User: Which surface of the target does this nanobody cover? The target is a GyrI-like small molecule binding domain-containing protein.

Target: MELPLRRVERTETPVMFVAAKDGSDEIGPAWDHLETLLGSLRKRRFLGVFDDSGIYRCCVQIRAGDHPDQLGLQSGVVPGGQYLSATVRGPQPAAYALLTPTFEQLRRSGDRDDTRPSIEYYRRHDRIDLLMPILELIRHGGPETRHPPAAGVRSRDLRDESVPGAG

Starting nanobody: QVQLVESGGGVVQPGRSLRLSCAASGFISIMSVVGWYRQAPGKQRELVASILKLFDRTNYADSVKGRFTISRDNSKNTMYLQMNSLKPEDTAVYYCAKLEFRGGNYEWYWGQGTQVTVSS

Folding the sequences together gives this model.
């Protein structure tokens, strides 16, 4: 199970959401509650957003005209910045079986930024983009306080020839 | 334990129709994937049809496209497989299945199966 990986830059994404305990049977009802409050799923962008807090947020991206408090939804932001991404393809249910192994691949392949959440972006019925936030490699002459050193012995950037141990 | 109970199997002649039903205990959310699998003697279990509400999308094996239709009745927590123009190669045990999503993880639930036999 080796998916192609991509470095992606995301802008900050405003979201409205229903929260649930991660890894639990509360997530299904939370997604259903989100649907009920929205009234329609049409033309919406759905994200599962989670971190080490144990909270999973069932999100939709906010679009012009949305009023989360009038809908009874919580609101927040998904931070921008650098992410390492993989795309899981194929019809359901097979795609769901790949989510955990793919996040394991992402963790092995880059330095996770544990201050930002990971993202499951449900783009199409047969496509889920998985994004793990990463620490950026510190470069000469740039700000240094936000980019700790690389942790792994593997390539952190498939384009970077200076990574130790990279082929 | 979550239970899925199939019904509607039987013996029919080629060209006829059957409708399978699956009654589910427990919740079926928009993120759950529900579907039908089949296993013919000496073969591996294969996907027949599945449905994901989130994108209003169904998925069918190529061998059944245009002949079979999967549907859901949320008010009865029931899933159906309408099987038209049945062929002898559709002979198999048919299983109802649910994949429950738990945020980056999943759990499969399977029914006990119902036999469909298509013979002249």
């Amino acid at each position: 199970m080796e998916l192609p990986l991509r470095r992606v830059e995301r802008t900050e994404t405003p979201v409205m959401f229903v929260a649930a305990k991660d890894g639990s049977d509360e997530i299904g009802p939370a997604w259903d509650h989100l649907e009920t409050l929205l009234g329609s799923l049409r033309k919406r962008r759905f994200l599962g957003v989670f971190d080490d807090s144990g909270i999973y947020r069932c999100c939709v991206q906010i679009r012009a005209g949305d009023h989360p408090d009038q809908l009874g939804l919580q609101s927040g932001v998904v931070p921008g910045g650098q992410y390492l991404s993989a795309t899981v393809r194929g019809p359901q249910p097979a795609a769901y079986a790949l989510l955990t192994p793919t996040f394991e691949q992402l963790r092995r392949s880059g330095d996770r930024d544990d201050t930002r959440p990971s993202i499951e972006y449900y783009r199409r019925h047969d496509r889920i983009d998985l994004l793990m936030p990463i620490l950026e490699l510190i470069r000469h002459g740039g700000p240094e306080t936000r980019h700790p050193p690389a942790a792994g012995v593997r390539s952190r950037d498939l384009r970077d020839e200076s990574v130790p141990g990279a082929g | 334990q979550v239970q899925l109970v199939e019904s509607g199997g039987g013996v029919v002649q080629p060209g006829r129709s059957l409708r399978l039903s699956c009654a589910a205990s427990g919740f079926i959310s928009i993120m759950s994937v529900v579907g039908w699998y089949r296993q013919a003697p000496g073969k591996q279990r294969e996907l027949v049809a599945s449905i994901l509400k989130l994108f209003d999308r169904t998925n069918y094996a190529d061998s059944v496209k245009g002949r079979f239709t999967i549907s859901r009745d949320n008010s009865k927590n029931t899933m159906y497989l309408q099987m038209n123009s049945l062929k002898p190669e559709d002979t198999a045990v048919y299983y109802c299945a649910k994949l429950e999503f738990r945020g980056g993880n999943y759990e499969w639930y399977w029914g006990q199966g119902t036999q469909v036999t298509v013979s002249s």

Reply: It covers helical patches around target Trp31 and Tyr96, a strand bearing Tyr122, and nearby loops, including Gln92 and Pro93. Residues are numbered sequentially along each chain, without an antibody scheme. All structures and outcomes here are computed, with no laboratory measurement behind them.

User: Is it true that the binder substitution p.Ile30Tyr leaves binding unaffected?

Reply: No, predicted binding drops sharply. In CDR1, Ile30 nestles against target Trp31, Glu35 and Leu41. With tyrosine, the binder cannot be placed reliably, perhaps because the ring is too bulky. The starting design remains the incumbent, the best so far.

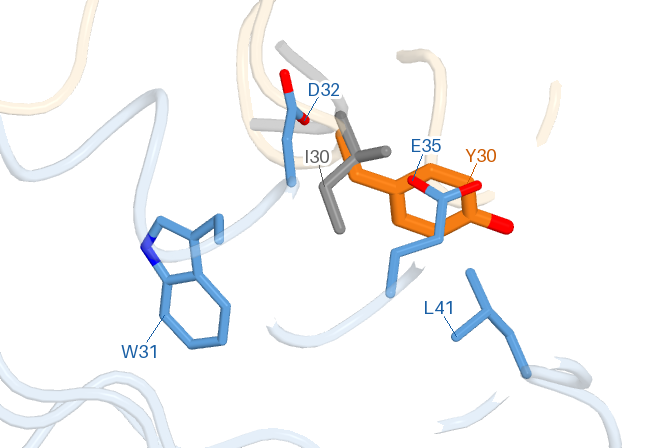
Binder p.Ile30Tyr, with the old side chain gray, the new one orange, and target Trp31, Asp32, Glu35 and Leu41 blue. These views use one predicted model apiece and draw its polar contacts as dashes; some don't hold up in repeat predictions, and the text doesn't count them.

User: What impact does p.Asn105Asp have on binding strength?

Reply: Predicted strength is about the same, so asparagine stays. Either residue at this CDR3 position only grazes target Thr100, which may be why the added charge matters little.

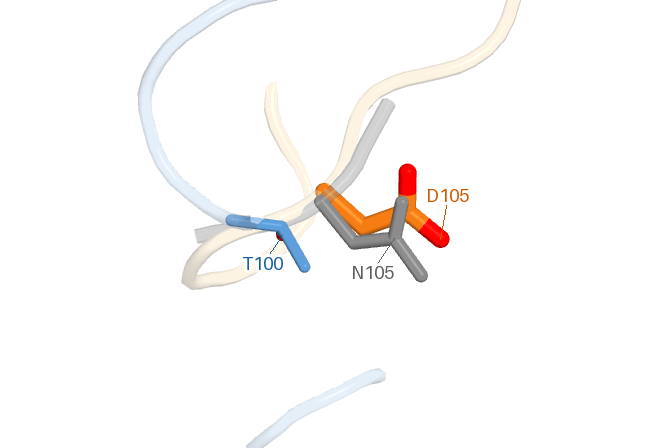
Binder p.Asn105Asp beside target Thr100.

User: True or false: p.Phe27Trp outperforms the incumbent.

Reply: False, they are predicted to tie. Phe27 in CDR1 lies against target Gly28, Pro29 and Asp32. Tryptophan loses Asp32 but still covers the glycine and proline, so either flat ring seems to suit this helix surface. Phenylalanine stays.

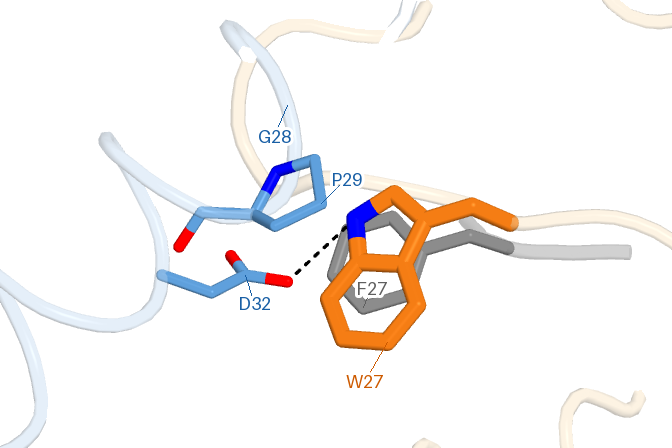
Binder p.Phe27Trp with target Gly28, Pro29 and Asp32.

User: With p.Leu99Arg, does the binder hold on more firmly?

Reply: No, far less firmly in the prediction, so it is set aside. The binder's Leu99, in CDR3, rests on target Pro93 and Tyr96, while the arginine design has no trustworthy bound arrangement. A long, charged side chain probably fits poorly against those rings.

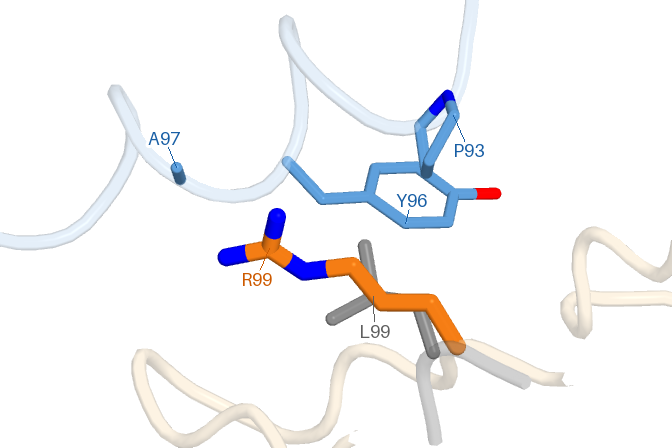
Binder p.Leu99Arg with target Pro93, Tyr96 and Ala97.

User: How is binding affected by p.Met31Phe?

Reply: Very negatively, as modelled. Met31 in CDR1 contacts target Trp31 and Tyr122, and its backbone hydrogen-bonds to target Tyr96. Phenylalanine leaves the binder's placement uncertain. Flexible methionine may fit among these aromatics better than a rigid ring, and it stays.

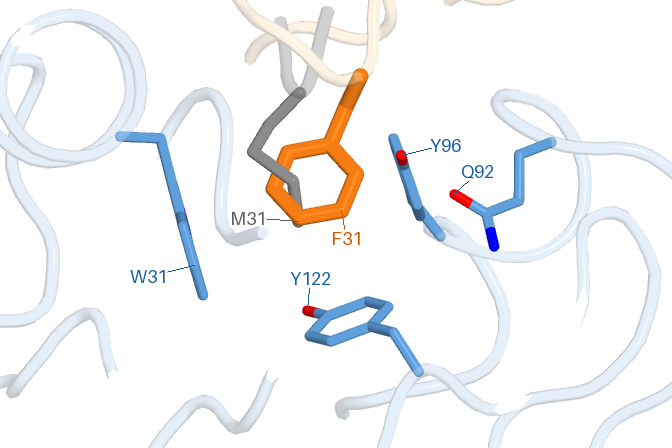
Binder p.Met31Phe with target Trp31, Gln92, Tyr96 and Tyr122.

User: Is it true that p.Trp108Met makes no difference to binding?

Reply: Yes, predicted binding is essentially unaffected. Trp108 in CDR3 touches target Pro93, whereas methionine makes no lasting contact, so that interaction appears dispensable. The incumbent stands.

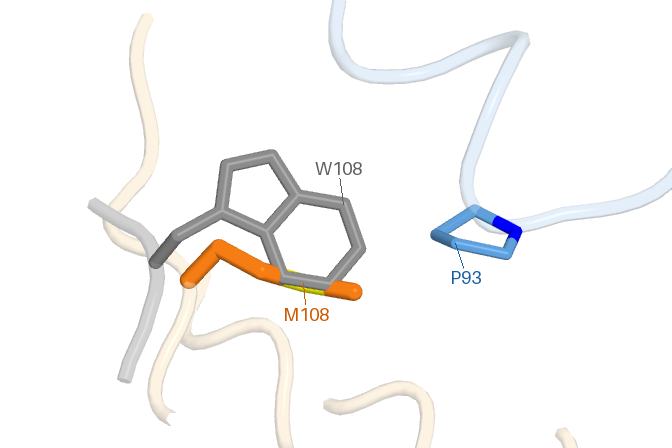
Binder p.Trp108Met beside target Pro93.

User: Identify the impact of p.Phe101Pro.

Reply: Predicted binding strength increases, making this design the incumbent. Phe101 in CDR3 reaches target Ile27, Tyr56, Tyr96, Leu99 and Tyr122. Proline keeps only Tyr96, and binder Phe55 also loses target Tyr122. These losses do not explain the gain, though proline's restricted backbone might favor a suitable loop shape.

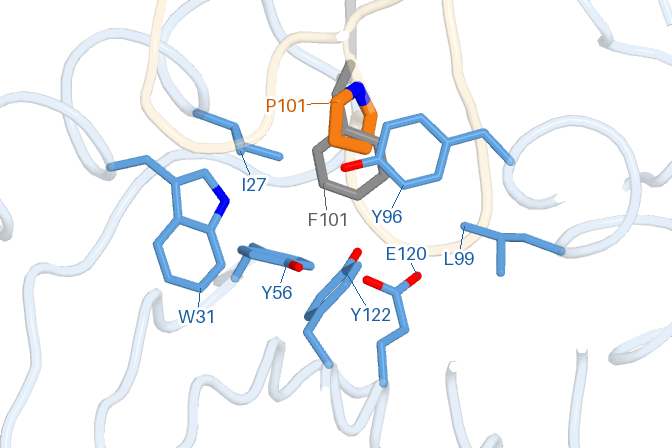
Binder p.Phe101Pro with target residues including Ile27, Tyr56, Tyr96, Leu99 and Tyr122.

User: True or false: adding p.Leu99Ile beats that incumbent.

Reply: False, the prediction is a tie, and leucine stays. Isoleucine keeps this CDR3 position's contact with target Pro93 but loses Tyr96, while binder Phe27 gains target Asp32. Unlike arginine, it preserves a compact hydrophobic side chain, which may be what matters.

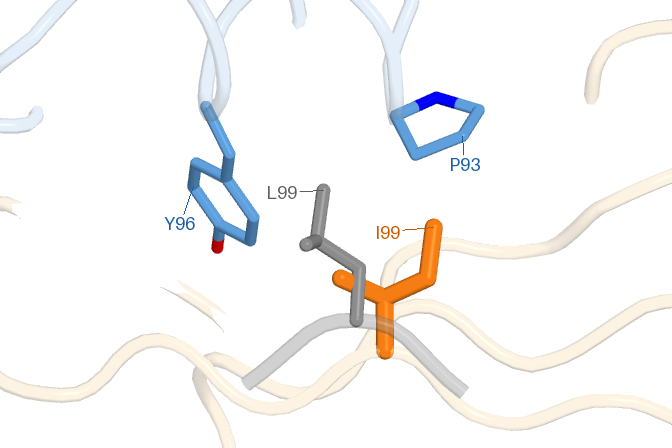
Binder p.Leu99Ile with target Pro93 and Tyr96.

User: Does p.Leu54Tyr give a firmer hold?

Reply: No, the expected hold is about as firm as before. Leu54 in CDR2 touches target Phe46. Tyrosine keeps that contact, reaches target Leu41 and hydrogen-bonds to the backbone of target Arg44. The extra contacts bring no evident benefit, so leucine stays.

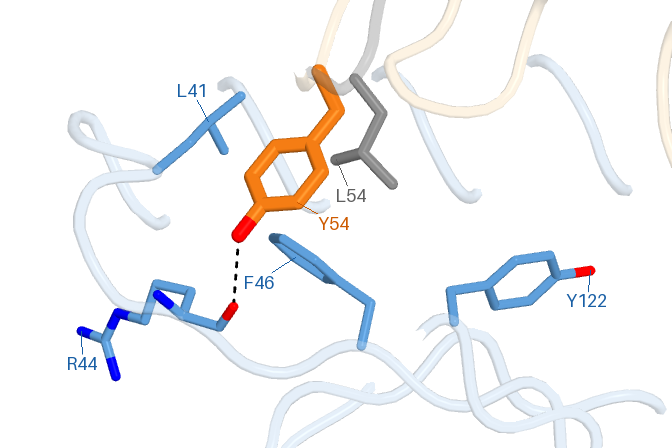
Binder p.Leu54Tyr with target Leu41, Arg44, Phe46 and Tyr122.

User: How does p.Arg57Tyr affect binding?

Reply: Positively, by prediction, and it joins Pro101 in the incumbent. Both residues at this CDR2 position lie against target His125, and the binder's framework Tyr37 now meets target Pro93. A neutral aromatic ring may partner the histidine better than a flexible, charged chain.

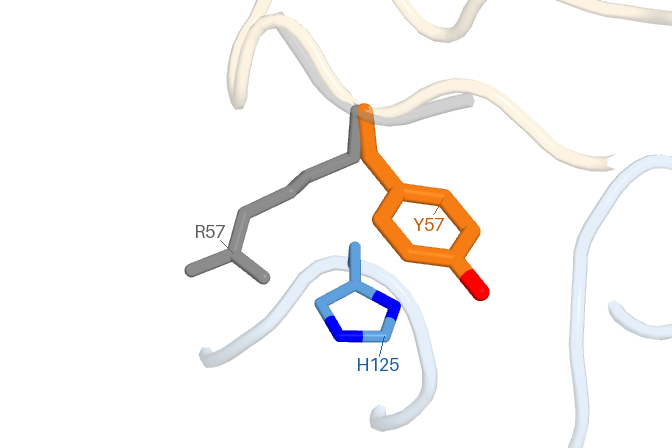
Binder p.Arg57Tyr beside target His125.

User: On this incumbent, is it true that p.Met31Phe leaves binding unaffected?

Reply: No, computed binding drops, so methionine stays. Phenylalanine retains the CDR1 contacts with target Trp31, Phe46 and Tyr122 and the backbone hydrogen bond to Tyr96, while binder Tyr37 loses target Pro93. The local contacts do not explain the drop. It is milder than before, but again suggests that the ring fits less well.

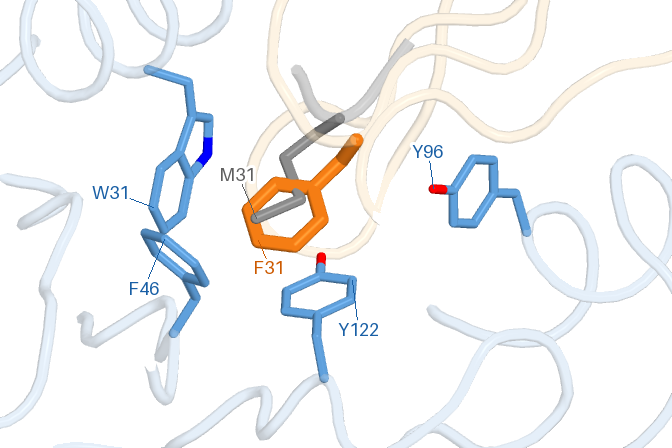
Binder p.Met31Phe with target Trp31, Phe46, Tyr96 and Tyr122.

User: What is the impact of p.Ile30Leu?

Reply: Modelled binding strength is essentially unchanged, so isoleucine stays. Leucine keeps target Trp31, Glu35 and Phe46 but loses Leu41, suggesting that this CDR1 site accepts a similarly sized aliphatic residue. Binder Tyr37 loses target Pro93 here too, so that loss alone is unlikely to explain the previous result.

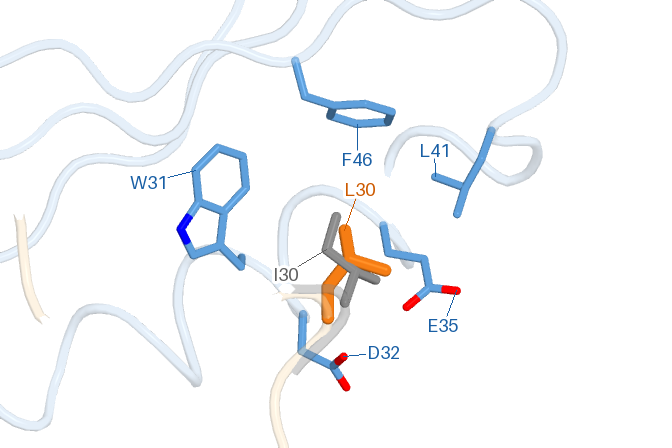
Binder p.Ile30Leu with target Trp31, Asp32, Glu35, Leu41 and Phe46.

User: True or false: p.Tyr106Ser outperforms the incumbent.

Reply: True, it is predicted to bind better and is carried forward. Tyr106 in CDR3 leans on target Tyr96 and Ala97. Serine instead hydrogen-bonds to the backbone of Tyr96, touches target Leu99 and bonds through its own backbone to target Thr100, which binder Gly104 releases.

Elsewhere, the backbone of binder Ile30 gains a hydrogen bond to target Asp32, and binder Tyr57 gains one to the backbone of target Gln92. The small polar residue may let the binder settle closer.

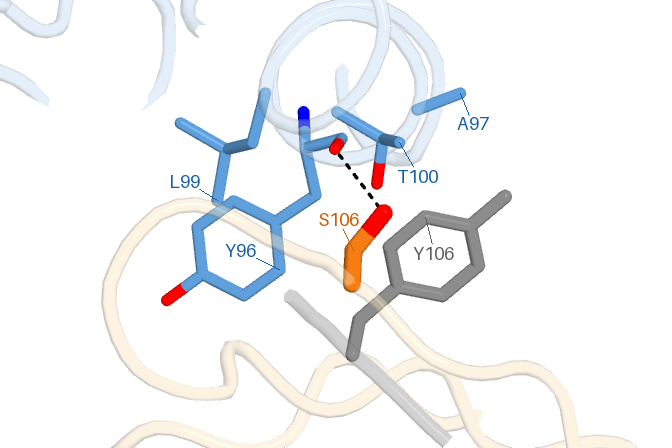
Binder p.Tyr106Ser with target Tyr96, Ala97, Leu99 and Thr100.

User: With p.Gly104Tyr, is the target held more firmly?

Reply: No, less firmly in the prediction, so glycine stays. In CDR3, the Gly104 backbone hydrogen-bonds to target Glu120, and tyrosine trades that for contact with target Ser24. Binder Tyr37 and Leu47 also leave target Pro93, and binder Tyr57 loses its bond to target Gln92. The loop may need glycine's small size or backbone freedom.

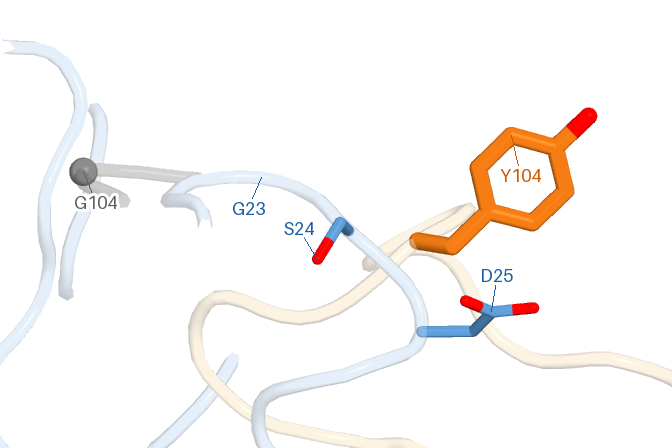
Binder p.Gly104Tyr, with the old binder laid onto the new pose, near target Gly23, Ser24 and Asp25.

User: How is binding affected by p.Asn105Tyr?

Reply: Positively, as computed, and this design becomes the incumbent. Asn105 in CDR3 only skims target Leu99, Thr100 and Glu120, whereas tyrosine sits against Thr100. Binder Leu52 gains target Gln92, and the backbone of binder Gly103 hydrogen-bonds to target Asp22. The ring may span a gap that asparagine, like aspartate in the earlier design, is too short to fill.

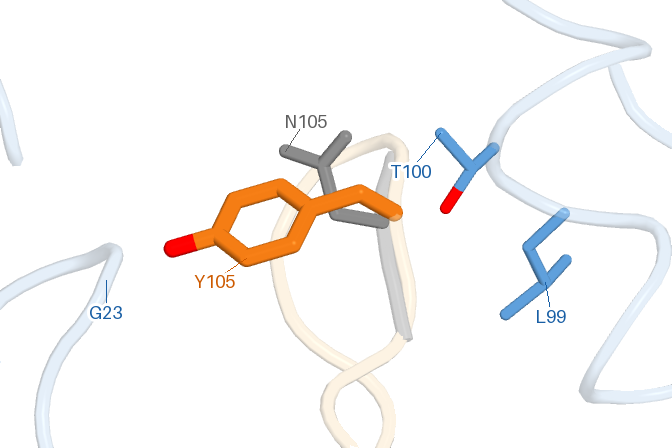
Binder p.Asn105Tyr with target Gly23, Leu99 and Thr100.

User: Which design is best overall?

Reply: The one carrying p.Arg57Tyr/p.Phe101Pro/p.Asn105Tyr/p.Tyr106Ser. It is predicted to bind far better than the start, with a confidently modelled interface.

Its sequence: QVQLVESGGGVVQPGRSLRLSCAASGFISIMSVVGWYRQAPGKQRELVASILKLFDYTNYADSVKGRFTISRDNSKNTMYLQMNSLKPEDTAVYYCAKLEPRGGYSEWYWGQGTQVTVSS

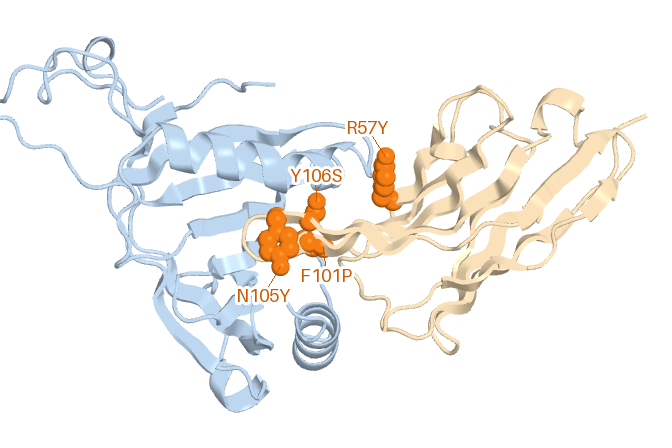
The whole final complex, with the target pale blue, the binder pale orange and side chains that differ from the start as orange spheres.

User: What does this target want from a binder?

Reply: Around target Trp31, the predictions favor isoleucine or leucine at binder position 30 and methionine at 31, with either phenylalanine or tryptophan at 27. In CDR2, they favor tyrosine at 57, against target His125 and Gln92. Binder Lys53 forms a salt bridge with target Glu35, and binder Phe55 covers target Tyr122 through His125, although no design tests either position.

In CDR3, they favor leucine or isoleucine at 99, proline at 101, glycine at 104, tyrosine at 105 and serine at 106. Together these combine hydrophobic contact with hydrogen bonds to target Tyr96, Thr100 and Glu120.

They disfavor the aromatic substitutions tried at binder positions 30, 31 and 104, and arginine at 99. Extra contacts alone are a poor guide, as tyrosine at 54 shows: side-chain fit and loop shape appear to matter more.